# Editing an antibody Fv against a bacterial DUF86 domain-containing protein

The target is a bacterial DUF86 domain-containing protein.

Target sequence: MKDDRVYGQYIAERIARIERYTAAGEHAFYEDEKTQDAVLRNLQTLAESTQRLSEEIKQQYAVIDWRSISGFRNVVVHDYLGIDPRQIWRIVADDLPILKQVIHRMRRDLGAS

Starting Fv, with each chain numbered sequentially: VH: EVQLVESGGGLIQPGGSLRLSCAASGFTFSTNLMSWVRQAPGKGLEWVSVIWDTGTINYADSVKGRFTISRDNSKNTLYLQMSSLRAEDTAVYYCARSDRLSPIYWGQGTMVTVSS VL: DIQMTQSPFTLSASVGDRVTITCRASQSKVSYLNWYQQKPGKAPKLLIYAFTILQSGVPSRFSGSESGTDFTLTISSLQPEDFATYYCQQFYGYTMTFGQGTKVEIK

Computed backbone of the complex, before any changes:
């Protein structure tokens, strides 16, 4: 319960960091391996933090596929030698905005009584 | 592309039973959340039931005990078994599926009319 | 269950008008919110998901916003194809509910 506030904030901070790293856009992202690695690392720690969320909060937000988010960590381990920046970009462009909105709402609910 | 085709609707007397089907194609059926949503003539949308990829099932209070949702992943088909039908169950029944984090694909609907 | 109250029920507008439709939740416990457009005889079409995110292929004149228990769909400049009925739809836990709908009619 109270740990959910901490991990929710951590997830939000990781999302904000990824947004800053990718602000130059898709084409710049494909040409910058250092940024690719930094985004990937932040996706890994984000995924780890979502595993720390309580089952109670995950049930309230069951519309989120929490297993899919946890899988970010496993995909990275298996594909490190052949990192495809297009796959990383799809997560950043398509999945992260959804998670951002839901995490924002969740954090407000956890802060409101 | 993604297609959801409902069938099995028709005219039935109160107390009767019907089974609706939704044939799905163009996506990985087994990993998707599937829902039934209905719309009475001239009225708004009403959620009926949901079945999760994990097998977890929920029903709206208005249909609990009378309707049963199920899925057959080998046939890419969603079902709604309706029994003890009432006049207020008259509606177009839509099949809907989640893409990522929301239900964003709807079938065309199948009409169920409960009348004596 | 969380009730979603839409207003207005019916709205008369002209092409070019700015249109605003509001859904109010009976409780703050709304974990996800969508907006749909429905034309007569057709299935609903997703416009906005995750409170504010525009679905692919939907014109940028559509936008969504949220504040507490109030959720708003805005059409910045109404077009002829936008005359339809609009629904909000929320999730909480394993259940969803819809607003009763707002019909946007030609003035």
């Amino acid at each position: 319960m109270k740990d959910d506030r901490v991990y929710g904030q951590y997830i939000a901070e990781r999302i904000a960091r990824i947004e800053r790293y990718t602000a130059a856009g898709e084409h710049a992202f494909y040409e910058d391996e250092k940024t690719q690695d930094a985004v990937l690392r932040n996706l890994q720690t984000l995924a780890e933090s979502t595993q720390r969320l309580s089952e109670e909060i995950k049930q309230q937000y069951a519309v989120i596929d929490w297993r899919s988010i946890s899988g970010f960590r496993n995909v990275v381990v298996h594909d490190y030698l052949g990192i495809d920046p297009r796959q990383i970009w799809r997560i950043v462009a398509d999945d992260l905005p959804i998670l951002k909105q839901v995490i924002h709402r969740m954090r407000r609910d956890l802060g409101a009584s | 592309e993604v297609q959801l085709v409902e069938s099995g609707g028709g005219l039935i007397q109160p107390g009767g039973s019907l089974r609706l089907s939704c044939a799905a194609s163009g996506f990985t059926f087994s990993t998707n959340l599937m829902s039934w949503v209905r719309q009475a003539p001239g009225k708004g949308l009403e959620w009926v039931s949901v079945i999760w990829d994990t097998g977890t099932i929920n029903y709206a209070d208005s249909v609990k005990g009378r309707f049963t949702i199920s899925r057959d992943n080998s046939k890419n088909t969603l079902y709604l078994q309706m029994s003890s039908l009432r006049a207020e169950d008259t509606a177009v029944y839509y099949c809907a599926r989640s893409d990522r984090l929301s239900p964003i694909y709807w079938g065309q609907g199948t009409m169920v009319t409960v009348s004596s | 269950d969380i009730q979603m109250t839409q207003s207005p029920f019916t709205l008369s507008a002209s092409v070019g008008d700015r249109v605003t439709i509001t859904c109010r939740a009976s409780q703050s416990k709304v974990s996800y919110l969508n907006w749909y457009q429905q034309k007569p005889g057709k299935a609903p079409k997703l416009l906005i998901y995750a409170f504010t995110i525009l679905q692919s292929g939907v014109p940028s004149r559509f936008s969504g916003s949220e504040s507490g228990t109030d959720f708003t769909l805005t059409i910045s400049s109404l077009q002829p194809e936008d005359f339809a009925t609009y629904y909000c739809q929320q999730f909480y836990g394993y259940t969803m509910t819809f607003g009763q709908g707002t019909k946007v009619e030609i003035k």

Every structure and outcome described here comes from prediction, and no affinity has been measured.

Candidate 1. VL F51->M + VL T52->D + VL Y94->D is predicted to bind far more weakly than the parent sequence, here the starting design. In the parent, F51 of CDR-L2 rests against target Q101 and R105, T52 grazes target Q101, and Y94 of CDR-L3 lies on target A62. The candidate has no reliable pose, so its contacts cannot be read. Removing two aromatic rings while adding charges that are costly to bury may be responsible, but no single edit can be blamed.

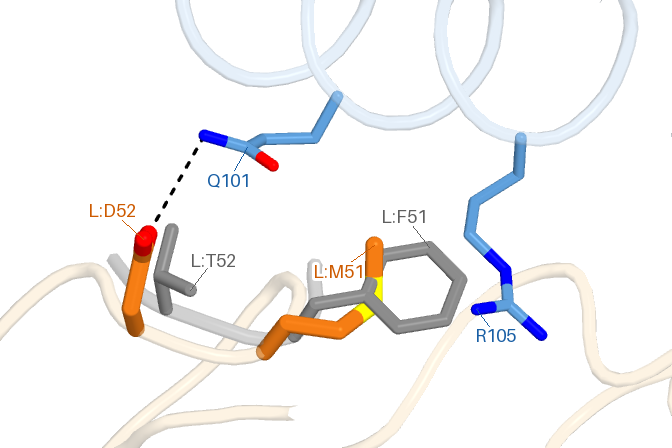
VL F51->M and VL T52->D beside target Q101 and R105, with old side chains in gray, new ones in orange and target residues in blue. Dashes in these pictures mark polar contacts in a single prediction; some don't hold up in repeat predictions, and the text doesn't count them.

Candidate 2. With VL T95->R, the modelled interaction stays about the same. Neither threonine nor arginine at this CDR-L3 position keeps a lasting contact with the target, so the added charge appears to have no partner. The parent sequence is kept.

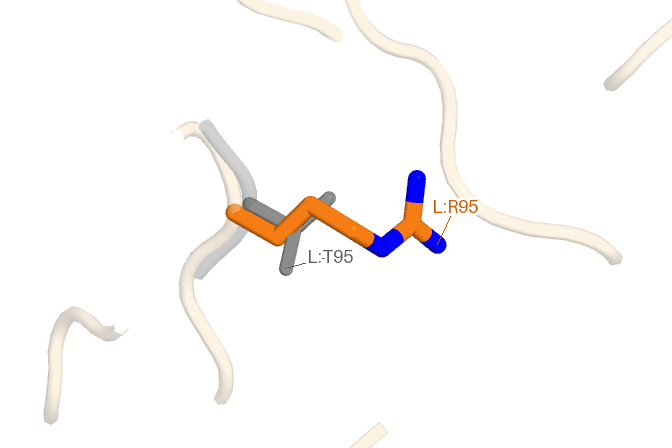
VL T95->R, with no target residue near enough to be drawn.

Candidate 3. VH S98->R + VL V30->I is predicted to bind about as well as the parent sequence, and neither edit is kept. In CDR-H3, R98 reaches a target loop that serine does not, lying against V63 and hydrogen bonding to its backbone. In CDR-L1, I30 preserves valine's backbone hydrogen bond to target R105. VH R100 and VH L101 also meet target S68 and D95, respectively, while VL F51 loses target Q101. New contacts alone evidently do not guarantee a predicted gain.

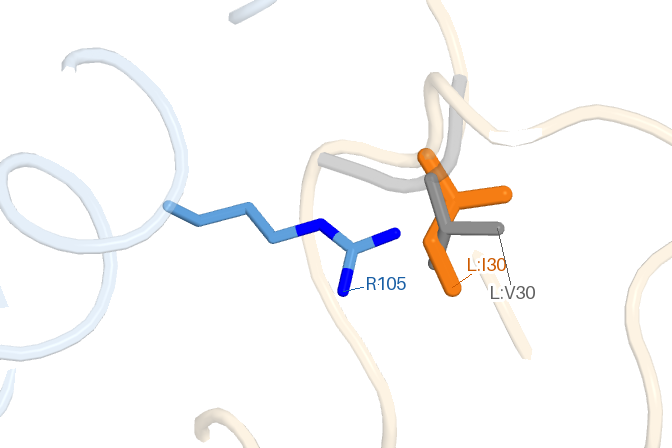
VL V30->I next to target R105.

Candidate 4. VH R100->N makes the modelled interaction much weaker and is dropped. The parent's arginine, in CDR-H3, forms a salt bridge with target D95 and lies against target I98. With asparagine, the complex cannot be placed reliably. This lone edit suggests that the site needs arginine's combination of reach, positive charge and hydrocarbon stem, which a short, neutral amide lacks.

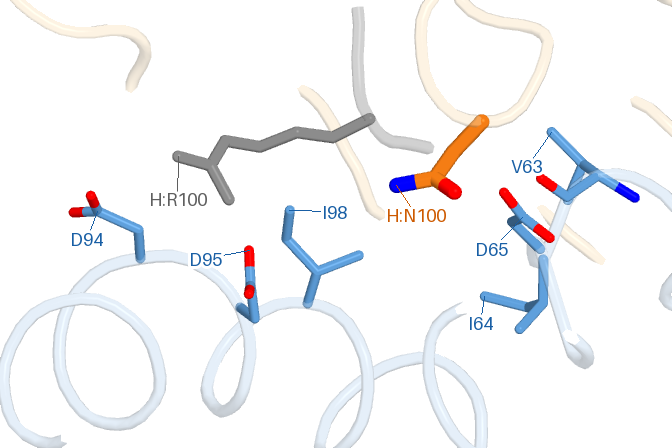
VH R100->N, laid onto the earlier design's pose, among target residues including D94, D95 and I98.

Candidate 5. VL A50->I is predicted to bind far worse, leaving the parent sequence in place. The small methyl group of this CDR-L2 alanine sits directly against target I98, and the isoleucine version yields no dependable pose. A larger hydrophobic residue might seem a good match for that surface, but the likely reading is that there is no room for a branched side chain.

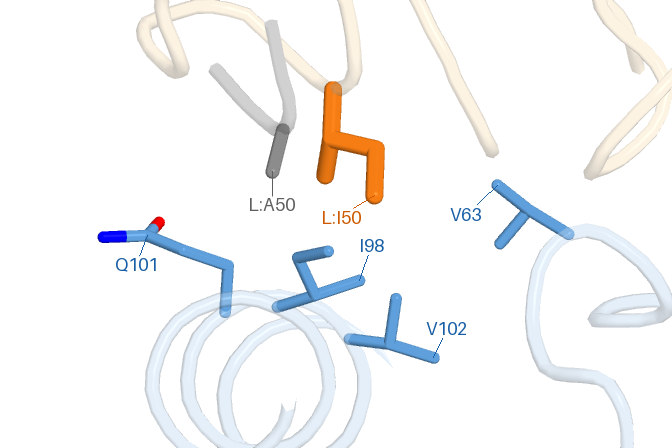
VL A50->I near target V63, I98, Q101 and V102.

Candidate 6. For VH R100->Q + VL V30->L + VL G93->A, the modelled interaction gets much weaker, and no trustworthy pose emerges. The parent uses R100 to engage target D95 and I98, the V30 backbone to bond with target R105, and the backbone of G93 in CDR-L3 to bond with that of target Q60. Given candidate 4, losing the arginine could be enough to explain the result. Alanine might also disturb a backbone shape that glycine allows, though this is not tested separately.

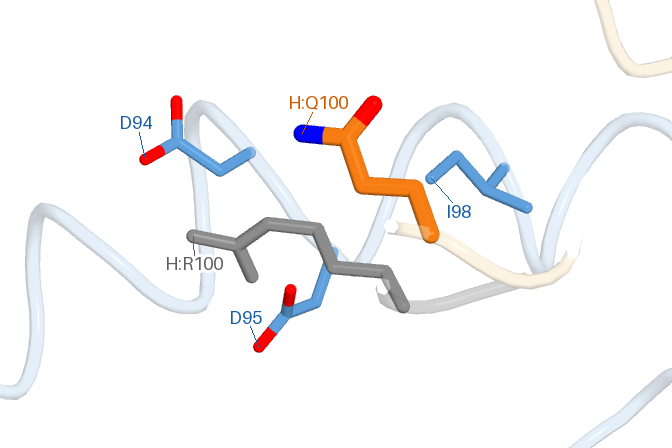
VH R100->Q, laid onto the earlier design's pose, with target D94, D95 and I98.

Candidate 7. VH L101->F leaves predicted binding essentially unchanged. Leucine at this CDR-H3 position only brushes target V63, whereas phenylalanine settles against it. The ring seems to be tolerated without offering a net benefit, and the parent sequence keeps its leucine.

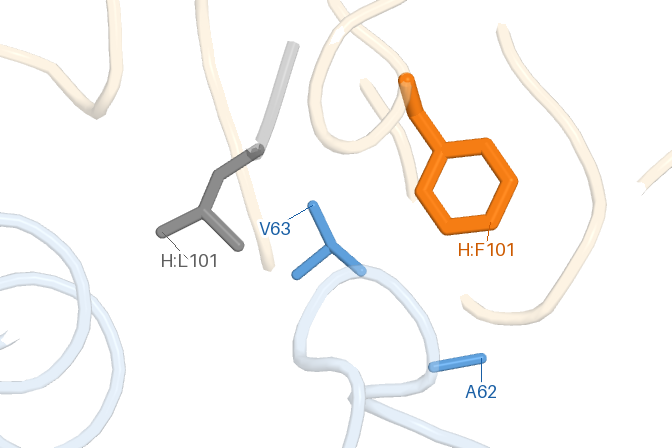
VH L101->F near target A62 and V63, with the old binder laid onto the new pose.

Candidate 8. VL V30->I + VL Y94->I is predicted to bind more weakly and is set aside. I30 loses the backbone hydrogen bond to target R105 and only skims R105 and D109. I94 scarcely reaches target A62, which tyrosine covers. Since candidate 3 carries V30->I without a net penalty, the loss of tyrosine's broad ring is the likelier cause, although the edits are not separated here.

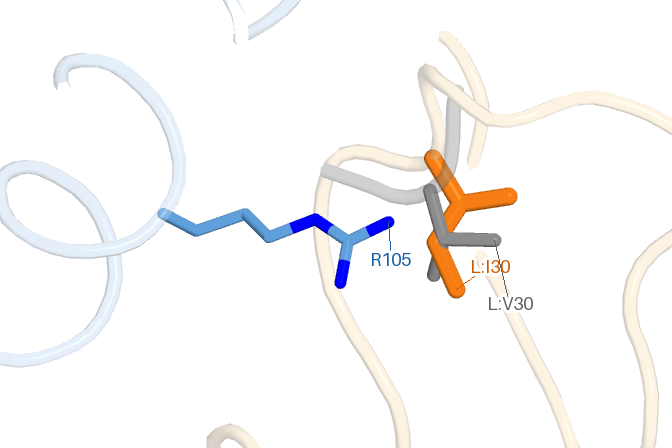
VL V30->I beside target R105.

Candidate 9. The modelled interaction holds roughly level with VH I104->P + VL V30->T, so the parent sequence stands. Neither isoleucine nor proline at VH 104, in CDR-H3, engages the target steadily, and T30 retains the backbone bond to target R105. VH W52 gains contact with target V63, while VL S28 loses its backbone bond to target R105. VH R100 gives up its salt bridge with target D95 and lies against target D65, which suggests that the arginine's value goes beyond that one pairing.

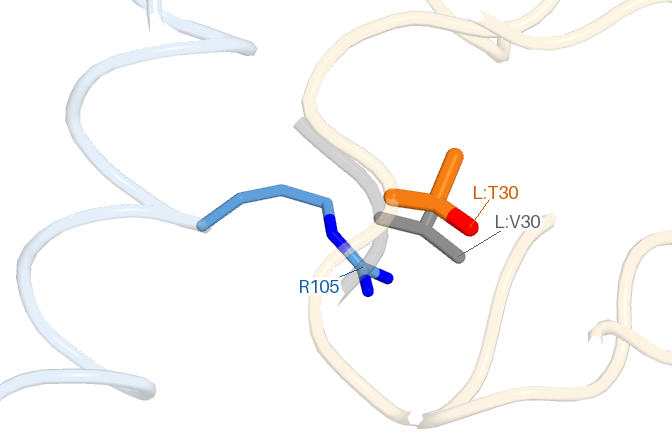
VL V30->T next to target R105.

Candidate 10. VH L101->V + VL V30->A is predicted to bind worse, and both edits are discarded. V101 makes closer contact with target V63 than leucine does, and A30 keeps the backbone bond to target R105, so the contacts do not explain the decline. Both side chains shrink, which could leave the binder's loops less well supported.

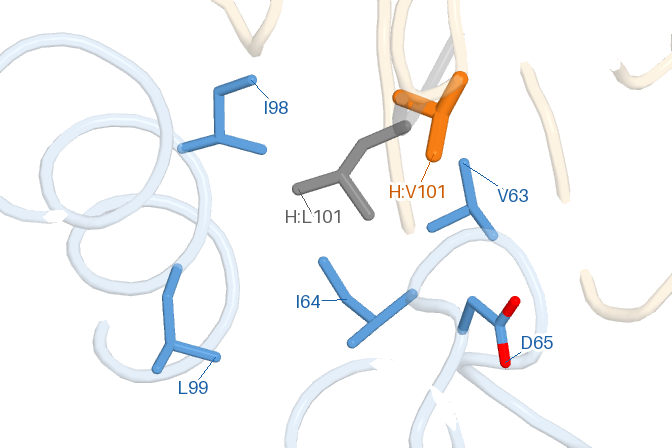
VH L101->V near target V63, I64, D65, I98 and L99.

Candidate 11. With VH S98->R + VL L33->F, the modelled interaction gets stronger. R98 lies against target V63, which serine does not reach, while VL 33 in CDR-L1 has no lasting target contact as either residue. VH W52 also picks up target V63, VH R100 meets target S68, and VH L101 meets target D95. Because S98->R brings no net gain in candidate 3, F33 may help indirectly by adjusting the packing beneath the loops, but it is never tried alone. Both edits enter the parent sequence.

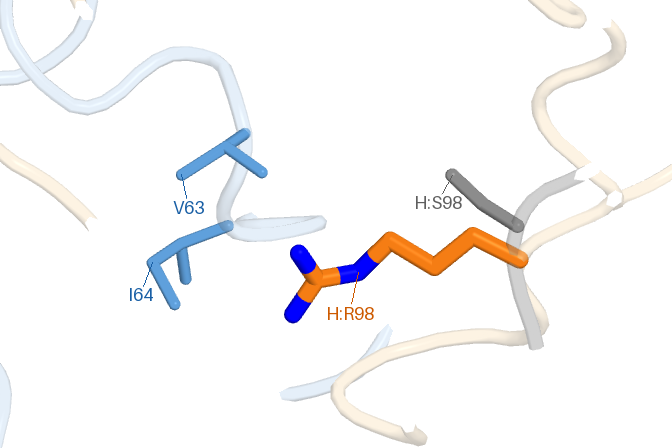
VH S98->R beside target V63 and I64.

Candidate 12. VH D53->L + VL S28->G + VL I53->V is predicted to bind more weakly than the new parent sequence and is not kept. In CDR-H2, leucine replaces a possible repulsion from target D65 with packing, but forfeits a salt bridge with target R67. G28 in CDR-L1 loses the backbone bond to target R105. In CDR-L2, isoleucine spans target P97, I98 and Q101, whereas the shorter valine reaches only P97. VL F51 also loses target V102, and VL G68 loses its backbone bond to target R105. Thinner coverage of this helical surface plausibly contributes, though the edits cannot be weighed individually.

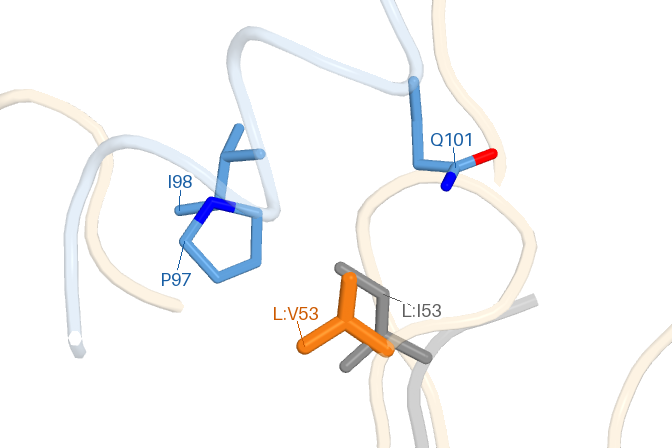
VL I53->V with target P97, I98 and Q101.

Candidate 13. VH F29->D + VL V30->I + VL F51->W is predicted to bind more tightly. In CDR-H1, D29 forms a salt bridge with target R90, where phenylalanine has no steady contact. W51 covers target Q101, V102 and R105 as phenylalanine does, but with a broader ring. I30 loses the backbone bond to target R105 and only grazes Y61, R105 and D109. Nearby, VL K29 gains target D109, VL A50 gains target Q101 and VL Y94 gains target Q59, while VL T52 loses a hydrogen bond to target Q101. The charge pair and the larger ring are both plausible contributors, and all three edits are carried forward.

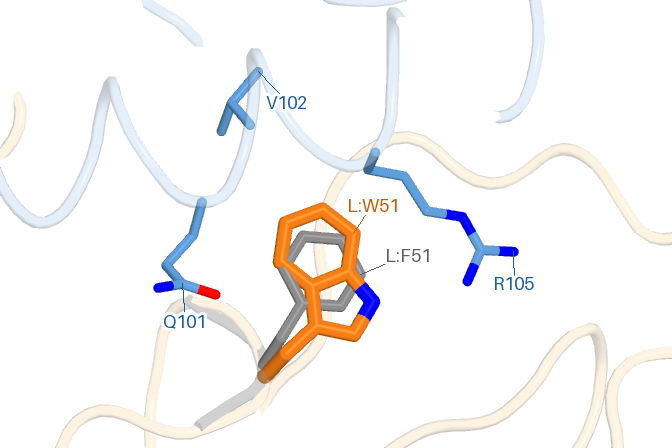
VL F51->W against target Q101, V102 and R105.

Candidate 14. The modelled interaction gets weaker with VH L101->F + VL Y94->D, so the parent sequence is unchanged. F101 keeps leucine's contacts with target I64, D95 and I98 and adds I69, but D94 loses tyrosine's hold on target Q59 and A62. VH R100 gains target D65, while VH R98 loses target V63. L101->F is neutral on the earlier parent, and candidates 1 and 8 also decline when Y94 is replaced, so suspicion falls mainly on the missing tyrosine.

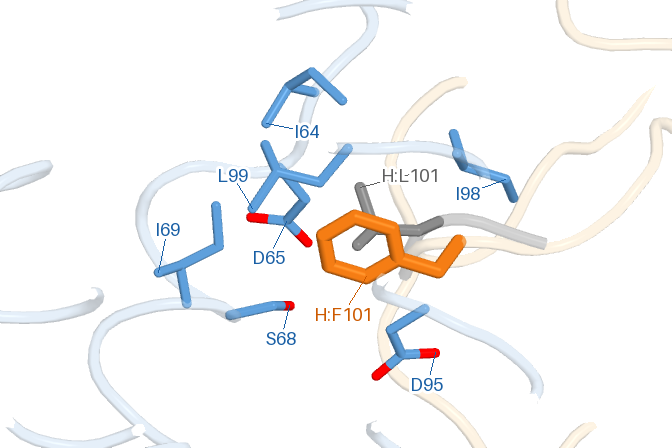
VH L101->F among target residues including I64, I69, D95 and I98.

Candidate 15. VH I104->F is predicted to bind better and becomes the parent sequence. Phenylalanine reaches target V63, which neither isoleucine nor the earlier proline contacts steadily, so the ring probably completes the hydrophobic packing around that valine. The surroundings shift too: VH T31 gains a hydrogen bond to target R67, VH D53 meets target D65, and VH R98 no longer packs against target V63. VH D29 and VH D53 lose their salt bridges with target R90 and R67, and both lie near the like-charged D65. The gain survives these changes, suggesting that neither bridge is essential.

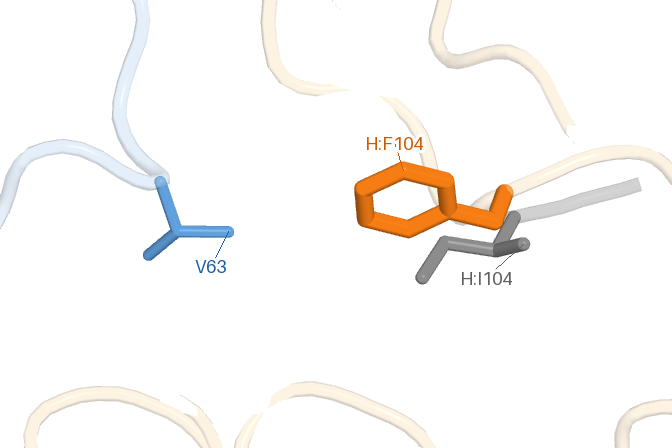
VH I104->F next to target V63.

Candidate 15 is the best design overall, with a confidently modelled interface, and is predicted to bind far better than the start. It carries VH F29->D + VH S98->R + VH I104->F + VL V30->I + VL L33->F + VL F51->W.

Final sequence: VH: EVQLVESGGGLIQPGGSLRLSCAASGFTDSTNLMSWVRQAPGKGLEWVSVIWDTGTINYADSVKGRFTISRDNSKNTLYLQMSSLRAEDTAVYYCARRDRLSPFYWGQGTMVTVSS VL: DIQMTQSPFTLSASVGDRVTITCRASQSKISYFNWYQQKPGKAPKLLIYAWTILQSGVPSRFSGSESGTDFTLTISSLQPEDFATYYCQQFYGYTMTFGQGTKVEIK

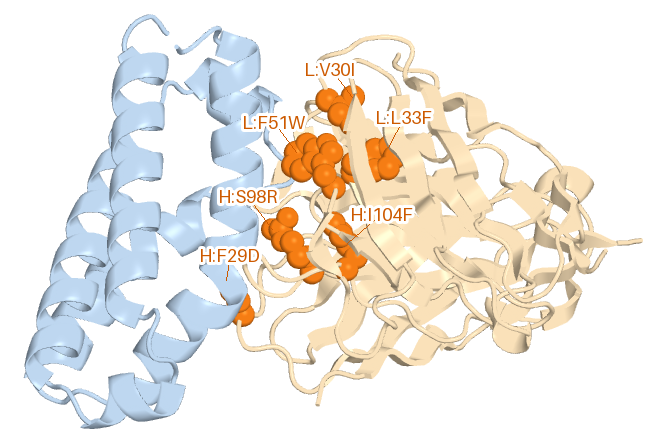
The final complex, with the target in pale blue, the binder in pale orange and side chains that differ from the start as orange spheres.

The predictions favor a binder that surrounds the target's loop at A62 and V63 with large side chains. VH F104 has the most direct support, and it works alongside VH W52, VL Y32 and VL F91, while VH R98 hydrogen bonds to the V63 backbone. At the loop's edge, the favored designs keep VL Y94 over target Q59 and A62, and VL G93 paired with the backbone of target Q60.

On the target's helical surface, the predictions favor arginine at VH 100 near D95, a large hydrophobic residue at VH 101, and a small alanine at VL 50. The best design also covers target P97 to R105 with VL I53 and an aromatic ring at VL 51, and pairs the acidic framework residue VL E66 with target R105 and R108. The clearest things to avoid are a neutral amide at VH 100 and added bulk at VL 50. Replacing VL Y94 or trimming hydrophobic side chains also looks unfavorable, though that evidence comes only from combined edits.